# Fitting a minibinder to the sheet of a Gnk2-homologous domain

The surface this binder covered was a stretch of beta sheet and its neighboring loops, with an exposed tryptophan on one side, leucine and phenylalanine in the middle, and arginines and aspartates around the rim. It belonged to the Gnk2-homologous domain of cysteine-rich repeat secretory protein 55 from Arabidopsis thaliana.

Target sequence: DSIWQLCNTNSNISASSQVSKNIDSLLATLVSKTPSKGFKTTTSSSYNNKEKVYGLAQCRGDISNTDCSTCIQDAAKKIREVCQNQSDSRILYDFCFLRYSQENF

Starting minibinder, 77 residues: QPPGALFTEVFKKLVRKAKRNAPNISPEIFDQMVTVYFDLLRNYADALEEMTPEEARDFFIRRARELGFDELVRLLQ

The two are predicted to dock like this:
């Protein structure tokens, strides 16, 4: 279960928007790439570098790559369930943290 | 028991305290809480294991103050 989640209500988007699709792509990358080093930042955008989103995932340094992978997968699924209509969102688990935004951070 | 489980429970109580004191928590406060959480687990894990829950709570708040998170400190009082 997550410890804490925050969907920034000043960042509302439609679930069908290109930004929302770019968030889904970004989350797939974070799920795939975070476990190897326990930390990953990435971006996702449409053509011409439009609708750009920035993302970060971080795992605790004292857990296995498998536990990191499981945590990030759970976080990515949950953040889209609860923050589907926000482009600036965070979720924190015991073992990992996940965030995305349209603003560079 | 997972590593740092005692401290994670202390942290959850601090999250509940902050939410009670500020129902509309800003994203900045959220990010500051996360920053202190990971900072302490990365840099002070062994010390945290020897603390009582009260000591760990006070340590979290002191670290938040050292990092300049003054509004967060107020919310945790």
């Amino acid at each position: 279960d997550s410890i804490w989640q925050l969907c920034n209500t000043n960042s509302n988007i439609s679930a069908s928007s290109q930004v929302s699709k770019n968030i889904d792509s970004l989350l797939a990358t974070l799920v795939s790439k975070t476990p190897s080093k326990g930390f990953k930042t990435t971006t996702s955008s449409s053509y011409n570098n439009k609708e750009k989103v920035y993302g970060l995932a971080q795992c605790r340094g004292d857990i296995s790559n498998t536990d990191c992978s499981t945590c990030i997968q759970d976080a990515a699924k949950k953040i889209r369930e609860v923050c589907q209509n926000q482009s600036d969102s965070r979720i924190l688990y015991d073992f990992c943290f996940l965030r995305y935004s349209q603003e560079n951070f | 028991q997972p590593p740092g489980a005692l401290f994670t429970e202390v942290f959850k109580k601090l999250v509940r305290k902050a939410k009670r004191n500020a129902p509309n928590i800003s994203p900045e406060i959220f990010d500051q809480m996360v920053t202190v959480y990971f900072d302490l687990l990365r840099n002070y894990a062994d010390a945290l294991e020897e603390m009582t829950p009260e000591e760990a709570r006070d340590f979290f708040i002191r670290r938040a103050r050292e990092l300049g998170f003054d509004e967060l400190v107020r919310l945790l009082q």

All structures and binding outcomes here were computed predictions, not measurements.

The binder laid its second helix across target Leu92 and Phe97, while its first two helices and their connecting loop surrounded target Trp4. Each step was compared with the baseline, the best design up to that point. Residues below belong to the binder unless labeled as the target's.

## Step 1

The mutations were p.Phe11Val in helix 1 and p.Leu41Tyr in helix 2. Phe11 had rested on target Ile3 and Leu92, and Leu41 on target Arg60. Modeled with the target, the variant was seemingly a stronger binder and became the baseline.

Val11 only grazed target Ile3, but Thr8 and Tyr37 now touched it. New hydrogen bonds, from Tyr41 to target Arg60 and Thr8 to target Asp94, may have outweighed the loss of Lys12's salt bridge to that aspartate.

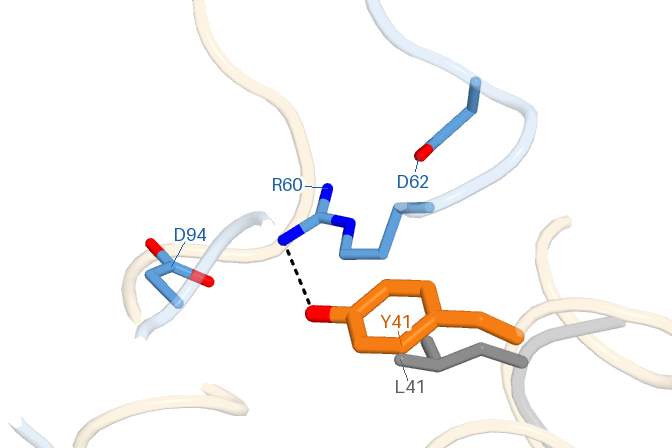
The p.Leu41Tyr mutation, old side chain gray and new orange, with target Arg60, Asp62 and Asp94 in blue. Only one of the repeated predictions is pictured each time, with dashes for its possible hydrogen bonds; the discussion ignores those that don't recur across predictions.

## Step 2

Here p.Val11Ala shortened the residue near target Ile3, and p.Asp31Leu replaced helix 2's salt-bridge partner for target Arg90 and Arg99. The sequence was predicted to bind far more loosely and was dropped.

Ala11 touched target Ile3, and Leu31 met target Phe97 and Arg99. Leucine cannot balance an arginine's charge, so the lost salt bridges were the likelier cause.

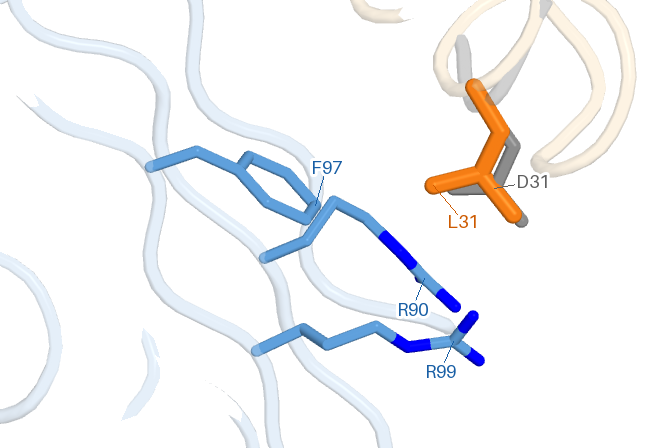
The p.Asp31Leu mutation beside target Arg90, Phe97 and Arg99.

## Step 3

This step combined p.Pro3Arg, p.Leu6Arg and p.Ala45Leu. Pro3, in the opening loop, had a backbone hydrogen bond to target Arg60; the others had no lasting contact. The trio appeared to boost predicted binding and was carried forward.

Arg3 kept the backbone bond and Arg6 stayed off the target. Leu45 reached target Asp62, possibly helping by extending helix 2's footprint.

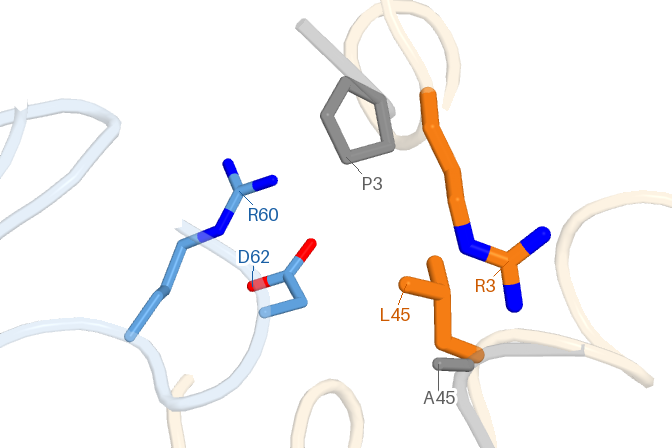
The p.Pro3Arg and p.Ala45Leu mutations with target Arg60 and Asp62.

## Step 4

Next came p.Ile25Met, p.Asp31Leu, p.Tyr37Arg and p.Leu45Ala. Ile25 had touched target Trp4, Asp31 the target's arginine pair, and Leu45 target Asp62. Tyr37 had covered target Ile3 and Leu92 while hydrogen bonding to target Asp94's backbone. My read of the prediction: probably a large loss in affinity, so the baseline stood.

No reliable pose emerged to explain it, though removing an acid and adding an arginine plausibly clashed with this arginine-rich surface.

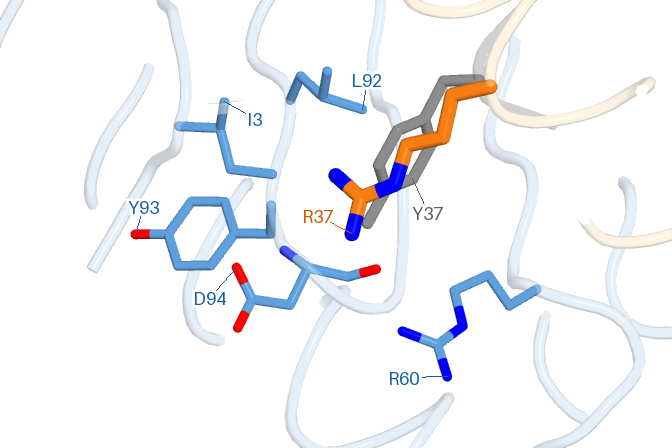
The p.Tyr37Arg mutation, overlaid on the earlier pose, with target Ile3, Leu92 and Asp94.

## Step 5

Three neighbors of target Trp4 changed through p.Val15Phe, p.Lys19Gln and p.Ile25Ala, while p.Tyr37Gln replaced the ring beside target Leu92 and Asp94. Bearing these, the binder was expected to bind much less strongly and was set aside.

Phe15 reached target Leu92, but Gln19 and Gln37 made only glancing contact, Ala25 had none that lasted, and Phe30 lost part of its footing. Thinner packing at both sites probably contributed.

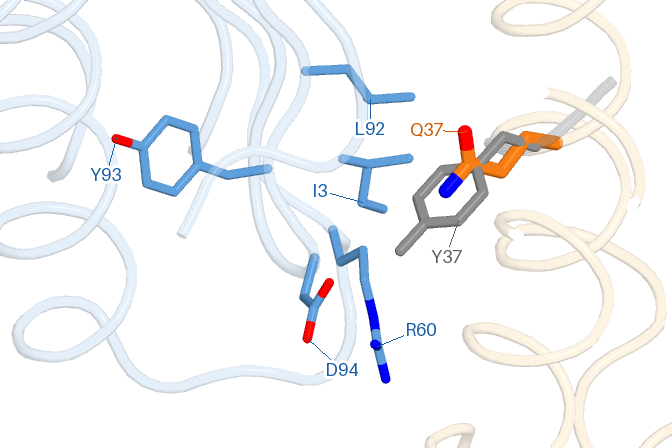
The p.Tyr37Gln mutation near target Ile3, Leu92 and Asp94.

## Step 6

The mutations were p.Val15Asp, p.Ser26Tyr and p.Pro27Gln. Val15 had leaned on target Trp4, and Pro27 on target Leu6, which Ser26 brushed. The modeled variant seemed a far weaker binder and was not kept.

Asp15 hydrogen bonded to target Trp4, but Lys19 and Ile25 lost that ring. Tyr26 had no steady partner, while Gln27 added target Arg90. Placing a charge in the tryptophan's greasy surroundings may have cost more than the bond repaid.

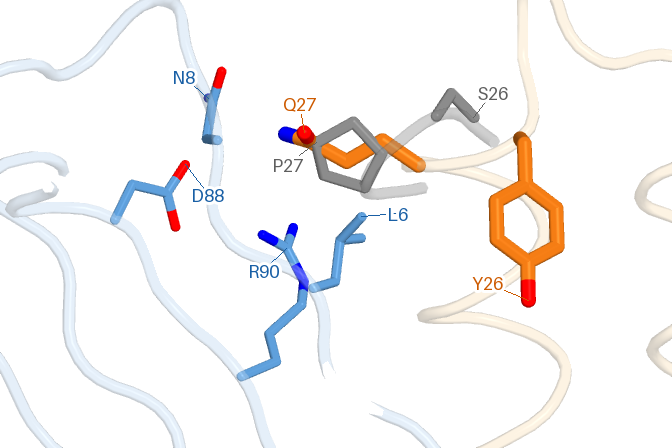
The p.Pro27Gln and p.Ser26Tyr mutations with target Leu6, Asn8 and Arg90.

## Step 7

In helix 1, p.Thr8Asn and p.Lys19Tyr changed contacts with target Ile3, Asp94 and Trp4. In helix 2, p.Val34Asn and p.Phe38Asp replaced residues lying on target Leu92 and Phe97. This sequence was predicted to bind far more loosely and was discarded.

Its placement was uncertain. Polar groups shed water reluctantly, so Asn34 and Asp38 were probably poor partners for the hydrophobic center.

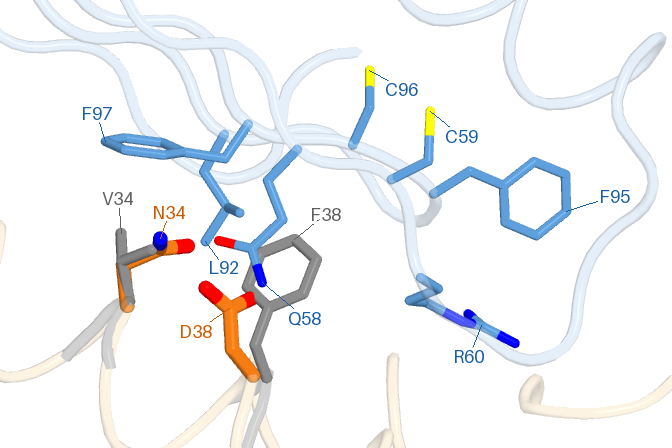
The p.Phe38Asp and p.Val34Asn mutations, overlaid on the earlier pose, with target Arg60, Leu92 and Phe97.

## Step 8

This step joined p.Thr8Tyr, p.Val15Tyr, p.Ile25Met and p.Tyr37Asn. Thr8 and Tyr37 had shared target Ile3 and Asp94; Val15 and Ile25 had flanked target Trp4. The set appeared to compromise predicted binding severely, leaving the baseline unchanged.

Tyr8 and Tyr15 held their partners, but Met25 only skimmed the target, Asn37 disengaged, and Tyr41 lost its hydrogen bond. Asparagine was probably too short to do Tyr37's job.

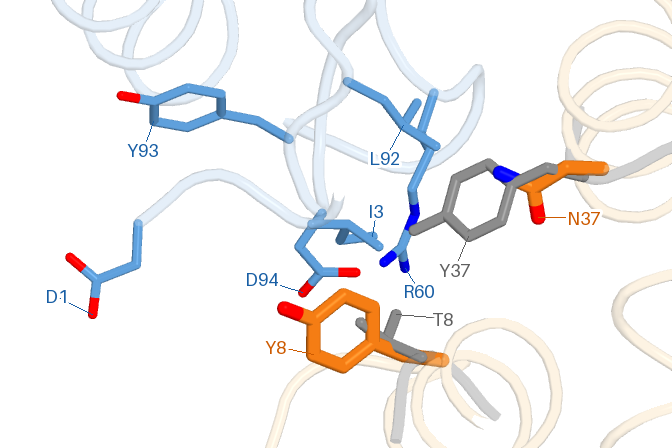
The p.Thr8Tyr and p.Tyr37Asn mutations with target Ile3, Leu92 and Asp94.

## Step 9

The mutations were p.Phe30Val, p.Val34Ala, p.Tyr41Leu and, away from the interface in helix 4, p.Leu76Val. Phe30 had stretched from target Trp4 to Phe97, Val34 had sat on target Leu92 and Phe97, and Tyr41 had bonded to target Arg60. I read the prediction as a probable gain in affinity, and this became the baseline.

Val30 retained target Trp4, Leu6 and Arg90, Ala34 kept both partners, and Leu41 touched target Arg60 without a hydrogen bond. Pro2, Ala18 and Ile25 gained target Phe95, Trp4 and Leu6, respectively. Smaller side chains may have let the binder settle more evenly.

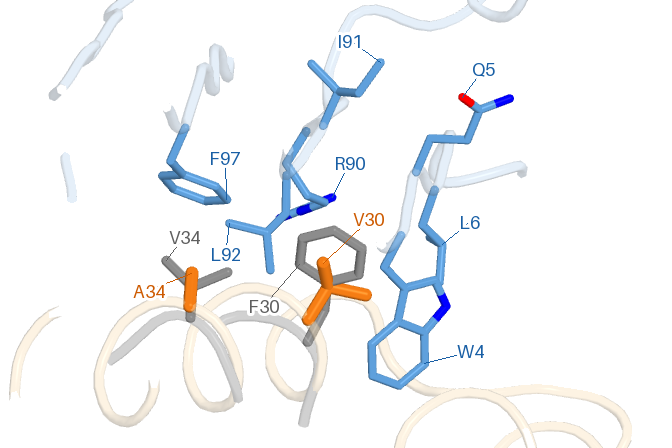
The p.Phe30Val and p.Val34Ala mutations over target Trp4, Leu6, Leu92 and Phe97.

## Step 10

Here p.Gly4Lys accompanied p.Lys19Gln, p.Ile25Val and p.Asp31Leu. Gly4 had grazed target Arg60, Lys19 and Ile25 had lined target Trp4, and Asp31 had paired with target Arg90 and Arg99. So changed, the binder was expected to bind much less strongly and was dropped.

There was no dependable pose, but losing Asp31's charge was again a reasonable suspect.

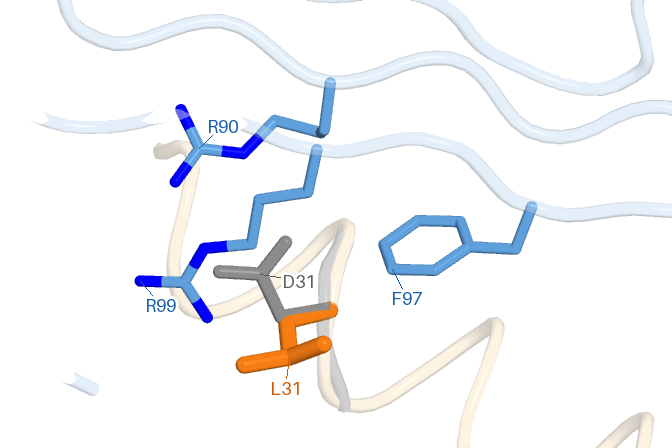
The p.Asp31Leu mutation, overlaid on the earlier pose, with target Arg90, Phe97 and Arg99.

## Step 11

This variant carried p.Lys19Gly, p.Pro27Ser, p.Ile29Leu and p.Val30Leu. Pro27 had touched target Leu6 and Asn8, and the others target Trp4. In the model it seemed a far weaker binder, and the baseline held.

Gly19 and Leu29 lost contact, Ser27 shifted to target Arg90, and Leu30 and Ile25 left target Leu6. The wrap around target Trp4 and Leu6 had apparently loosened.

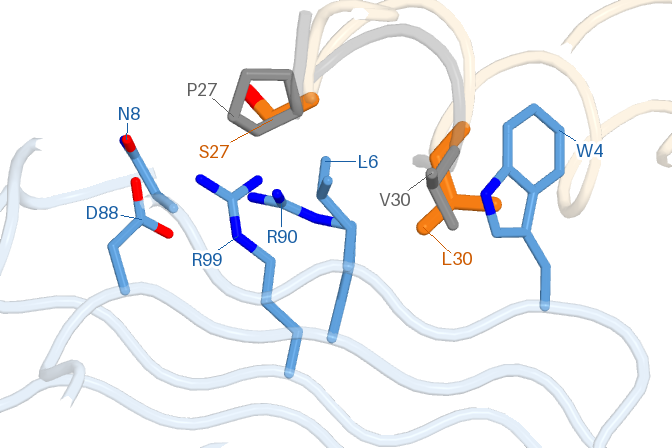
The p.Val30Leu and p.Pro27Ser mutations with target Trp4, Leu6 and Arg90.

## Step 12

Both p.Lys19Arg and p.Met33Val altered residues bordering target Trp4. The sequence was predicted to bind about as tightly as the baseline, which stayed.

Both replacements still reached the ring, although Ala18 lost it and Ile25 lost target Leu6. These positions seemed to tolerate similar chemistry.

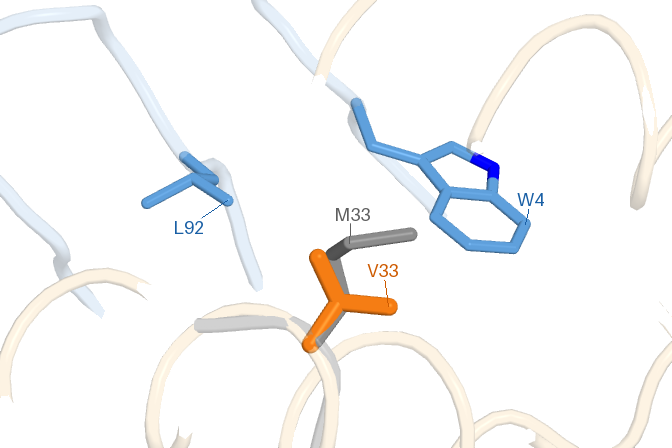
The p.Met33Val mutation beside target Trp4 and Leu92.

## Step 13

The mutations p.Thr8Ser and p.Lys12Ser shortened two partners of target Ile3 and Asp94, while p.Val30Phe and p.Ala34Val restored the starting residues over the sheet. Together they appeared to compromise predicted binding and were not kept.

Phe30 regained its broad reach, but the Lys12 salt bridge vanished, and Ala18 and Lys19 left target Trp4. Either the trimming or the restored bulk could have been responsible.

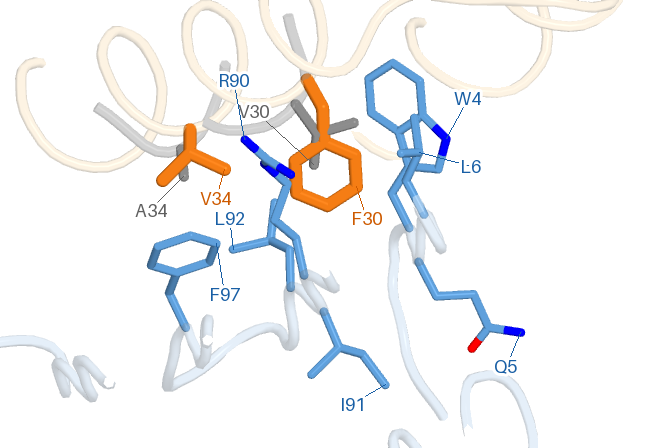
The p.Val30Phe and p.Ala34Val mutations over target Trp4, Leu6, Leu92 and Phe97.

## Step 14

Helix 2 received p.Asp31Tyr, p.Ala34Ile and p.Phe38Leu. Asp31 had bridged the target's arginine pair, Ala34 had faced target Leu92 and Phe97, and Phe38 had nestled among those two and target Gln58, Arg60, Phe95 and Cys96. My read: probably a large loss in predicted affinity, so the baseline remained.

With no trustworthy pose, lost charge pairing, crowding and the missing ring were all possible causes.

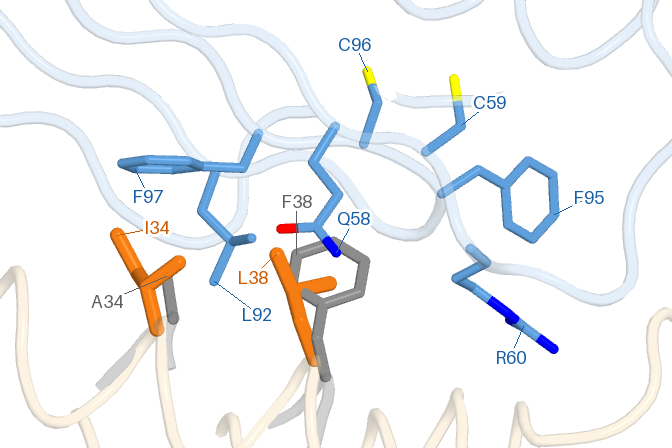
The p.Phe38Leu and p.Ala34Ile mutations with target Gln58, Arg60, Leu92 and Phe97.

## Step 15

This step combined p.Pro2Trp, p.Thr8Val, p.Ala34Ile and p.Phe38Val. Pro2 had touched target Phe95, Thr8 target Ile3 and Asp94, and the others the sheet's center. With these mutations, the binder was computed to bind far less strongly and was discarded.

The pose was again unresolved. As in step 14, enlarging residue 34 while shrinking residue 38 may have spoiled the fit.

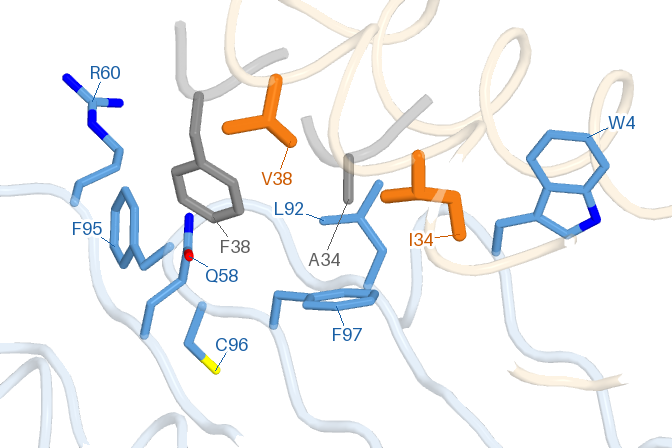
The p.Phe38Val and p.Ala34Ile mutations, overlaid on the earlier pose, with target Leu92, Phe95 and Phe97.

## Step 16

Three neighbors of target Leu6 changed through p.Ile25Met, p.Pro27Val and p.Val30Leu, while p.Leu45Phe replaced a residue skimming target Arg60 and Asp62. The modeled variant was seemingly a much weaker binder and was set aside.

Val27 added target Arg90 and Phe45 met target Asp62, but Met25 and Leu30 lost target Leu6, and Ala18 and Ile29 lost target Trp4. Shape probably mattered here beyond hydrophobicity alone.

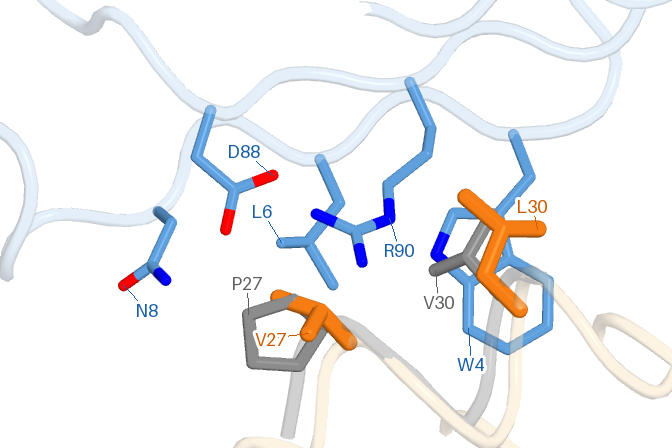
The p.Pro27Val and p.Val30Leu mutations with target Trp4, Leu6, Asn8 and Arg90.

## Step 17

The pair p.Val15Tyr and p.Leu41Gln changed residues resting on target Trp4 and Arg60, respectively. This sequence was predicted to bind far more loosely and was dropped.

Both kept their partners, yet Pro2, Thr8 and Ala18 lost target Phe95, Asp94 and Trp4, respectively. The bulky tyrosine may have nudged the binder aside, though the contacts did not settle the cause.

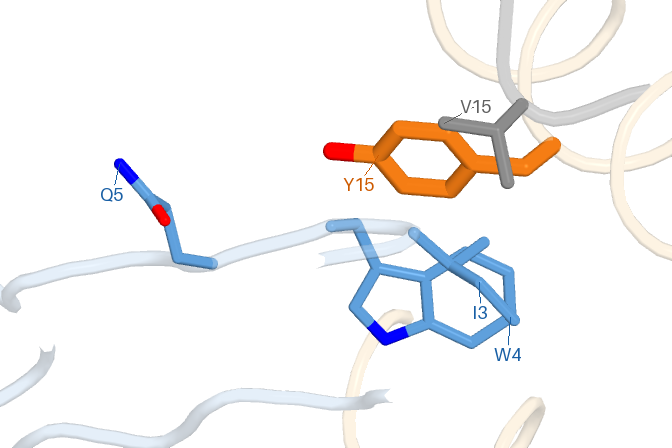
The p.Val15Tyr mutation beside target Ile3, Trp4 and Gln5.

## Step 18

The mutations were p.Gly4Ser, p.Ala5Glu, p.Ile25Val and p.Ala34Val. Gly4 and Ala5 had made little or no contact; Ile25 had touched target Trp4 and Leu6, and Ala34 target Leu92 and Phe97. The set appeared to weaken predicted binding, and the baseline stood.

Ser4 and Glu5 found no steady partner, and Val25 fell short of target Leu6. Val34 kept its contacts, but Ile29 lost target Trp4 and Phe38 lost target Phe95, perhaps because helix 2 was lifted.

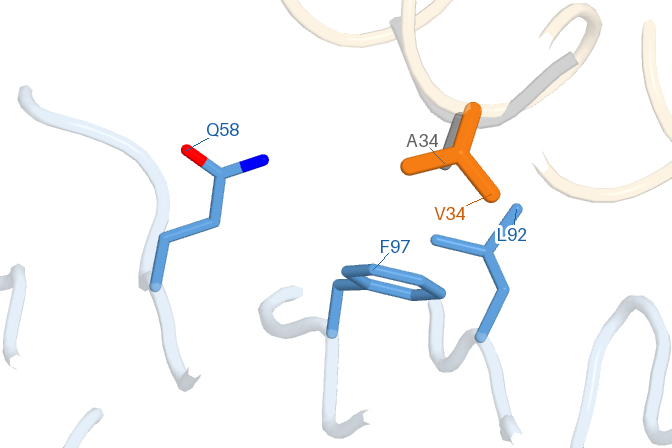
The p.Ala34Val mutation with target Gln58, Leu92 and Phe97.

## What this target wanted

The best design came from step 9 and was predicted to bind far better than the start. It carried p.Pro3Arg, p.Leu6Arg, p.Phe11Val, p.Phe30Val, p.Val34Ala, p.Ala45Leu and p.Leu76Val.

Final sequence: QPRGARFTEVVKKLVRKAKRNAPNISPEIVDQMATVYFDLLRNYLDALEEMTPEEARDFFIRRARELGFDELVRLVQ

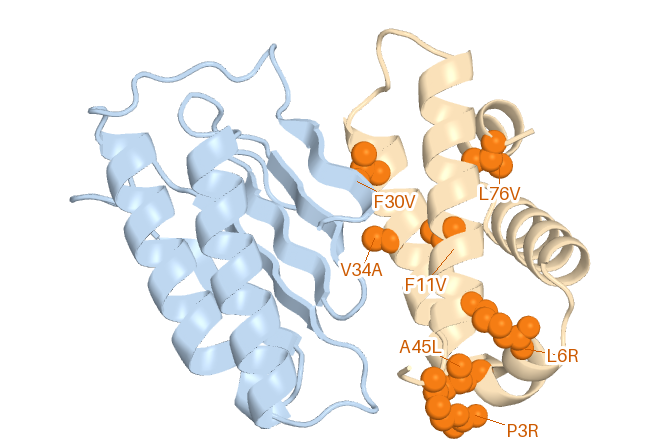
The final complex, target pale blue and binder pale orange, with side chains that differ from the start as orange spheres.

Because mutations always came in groups, single-position preferences remained inferences. The predictions favored three anchors on helix 2: acidic Asp31 against target Arg90 and Arg99, Tyr37 with its hydrogen bond to target Asp94's backbone, and aromatic Phe38 over target Leu92 and Phe97. Alongside them, they favored small nonpolar residues, Val30 and Ala34.

Around target Trp4 and Leu6, they favored a close nonpolar wrap from Val15, Ala18, Ile25, Pro27 and Ile29, with some freedom at positions 19 and 33. Thr8 and Lys12 covered target Ile3 and Asp94, and either leucine or tyrosine at 41 served against target Arg60. The designs they disfavored replaced an anchor, enlarged residue 30 or 34, put a charge or ring at 15, or reshaped the turn at 25 and 27.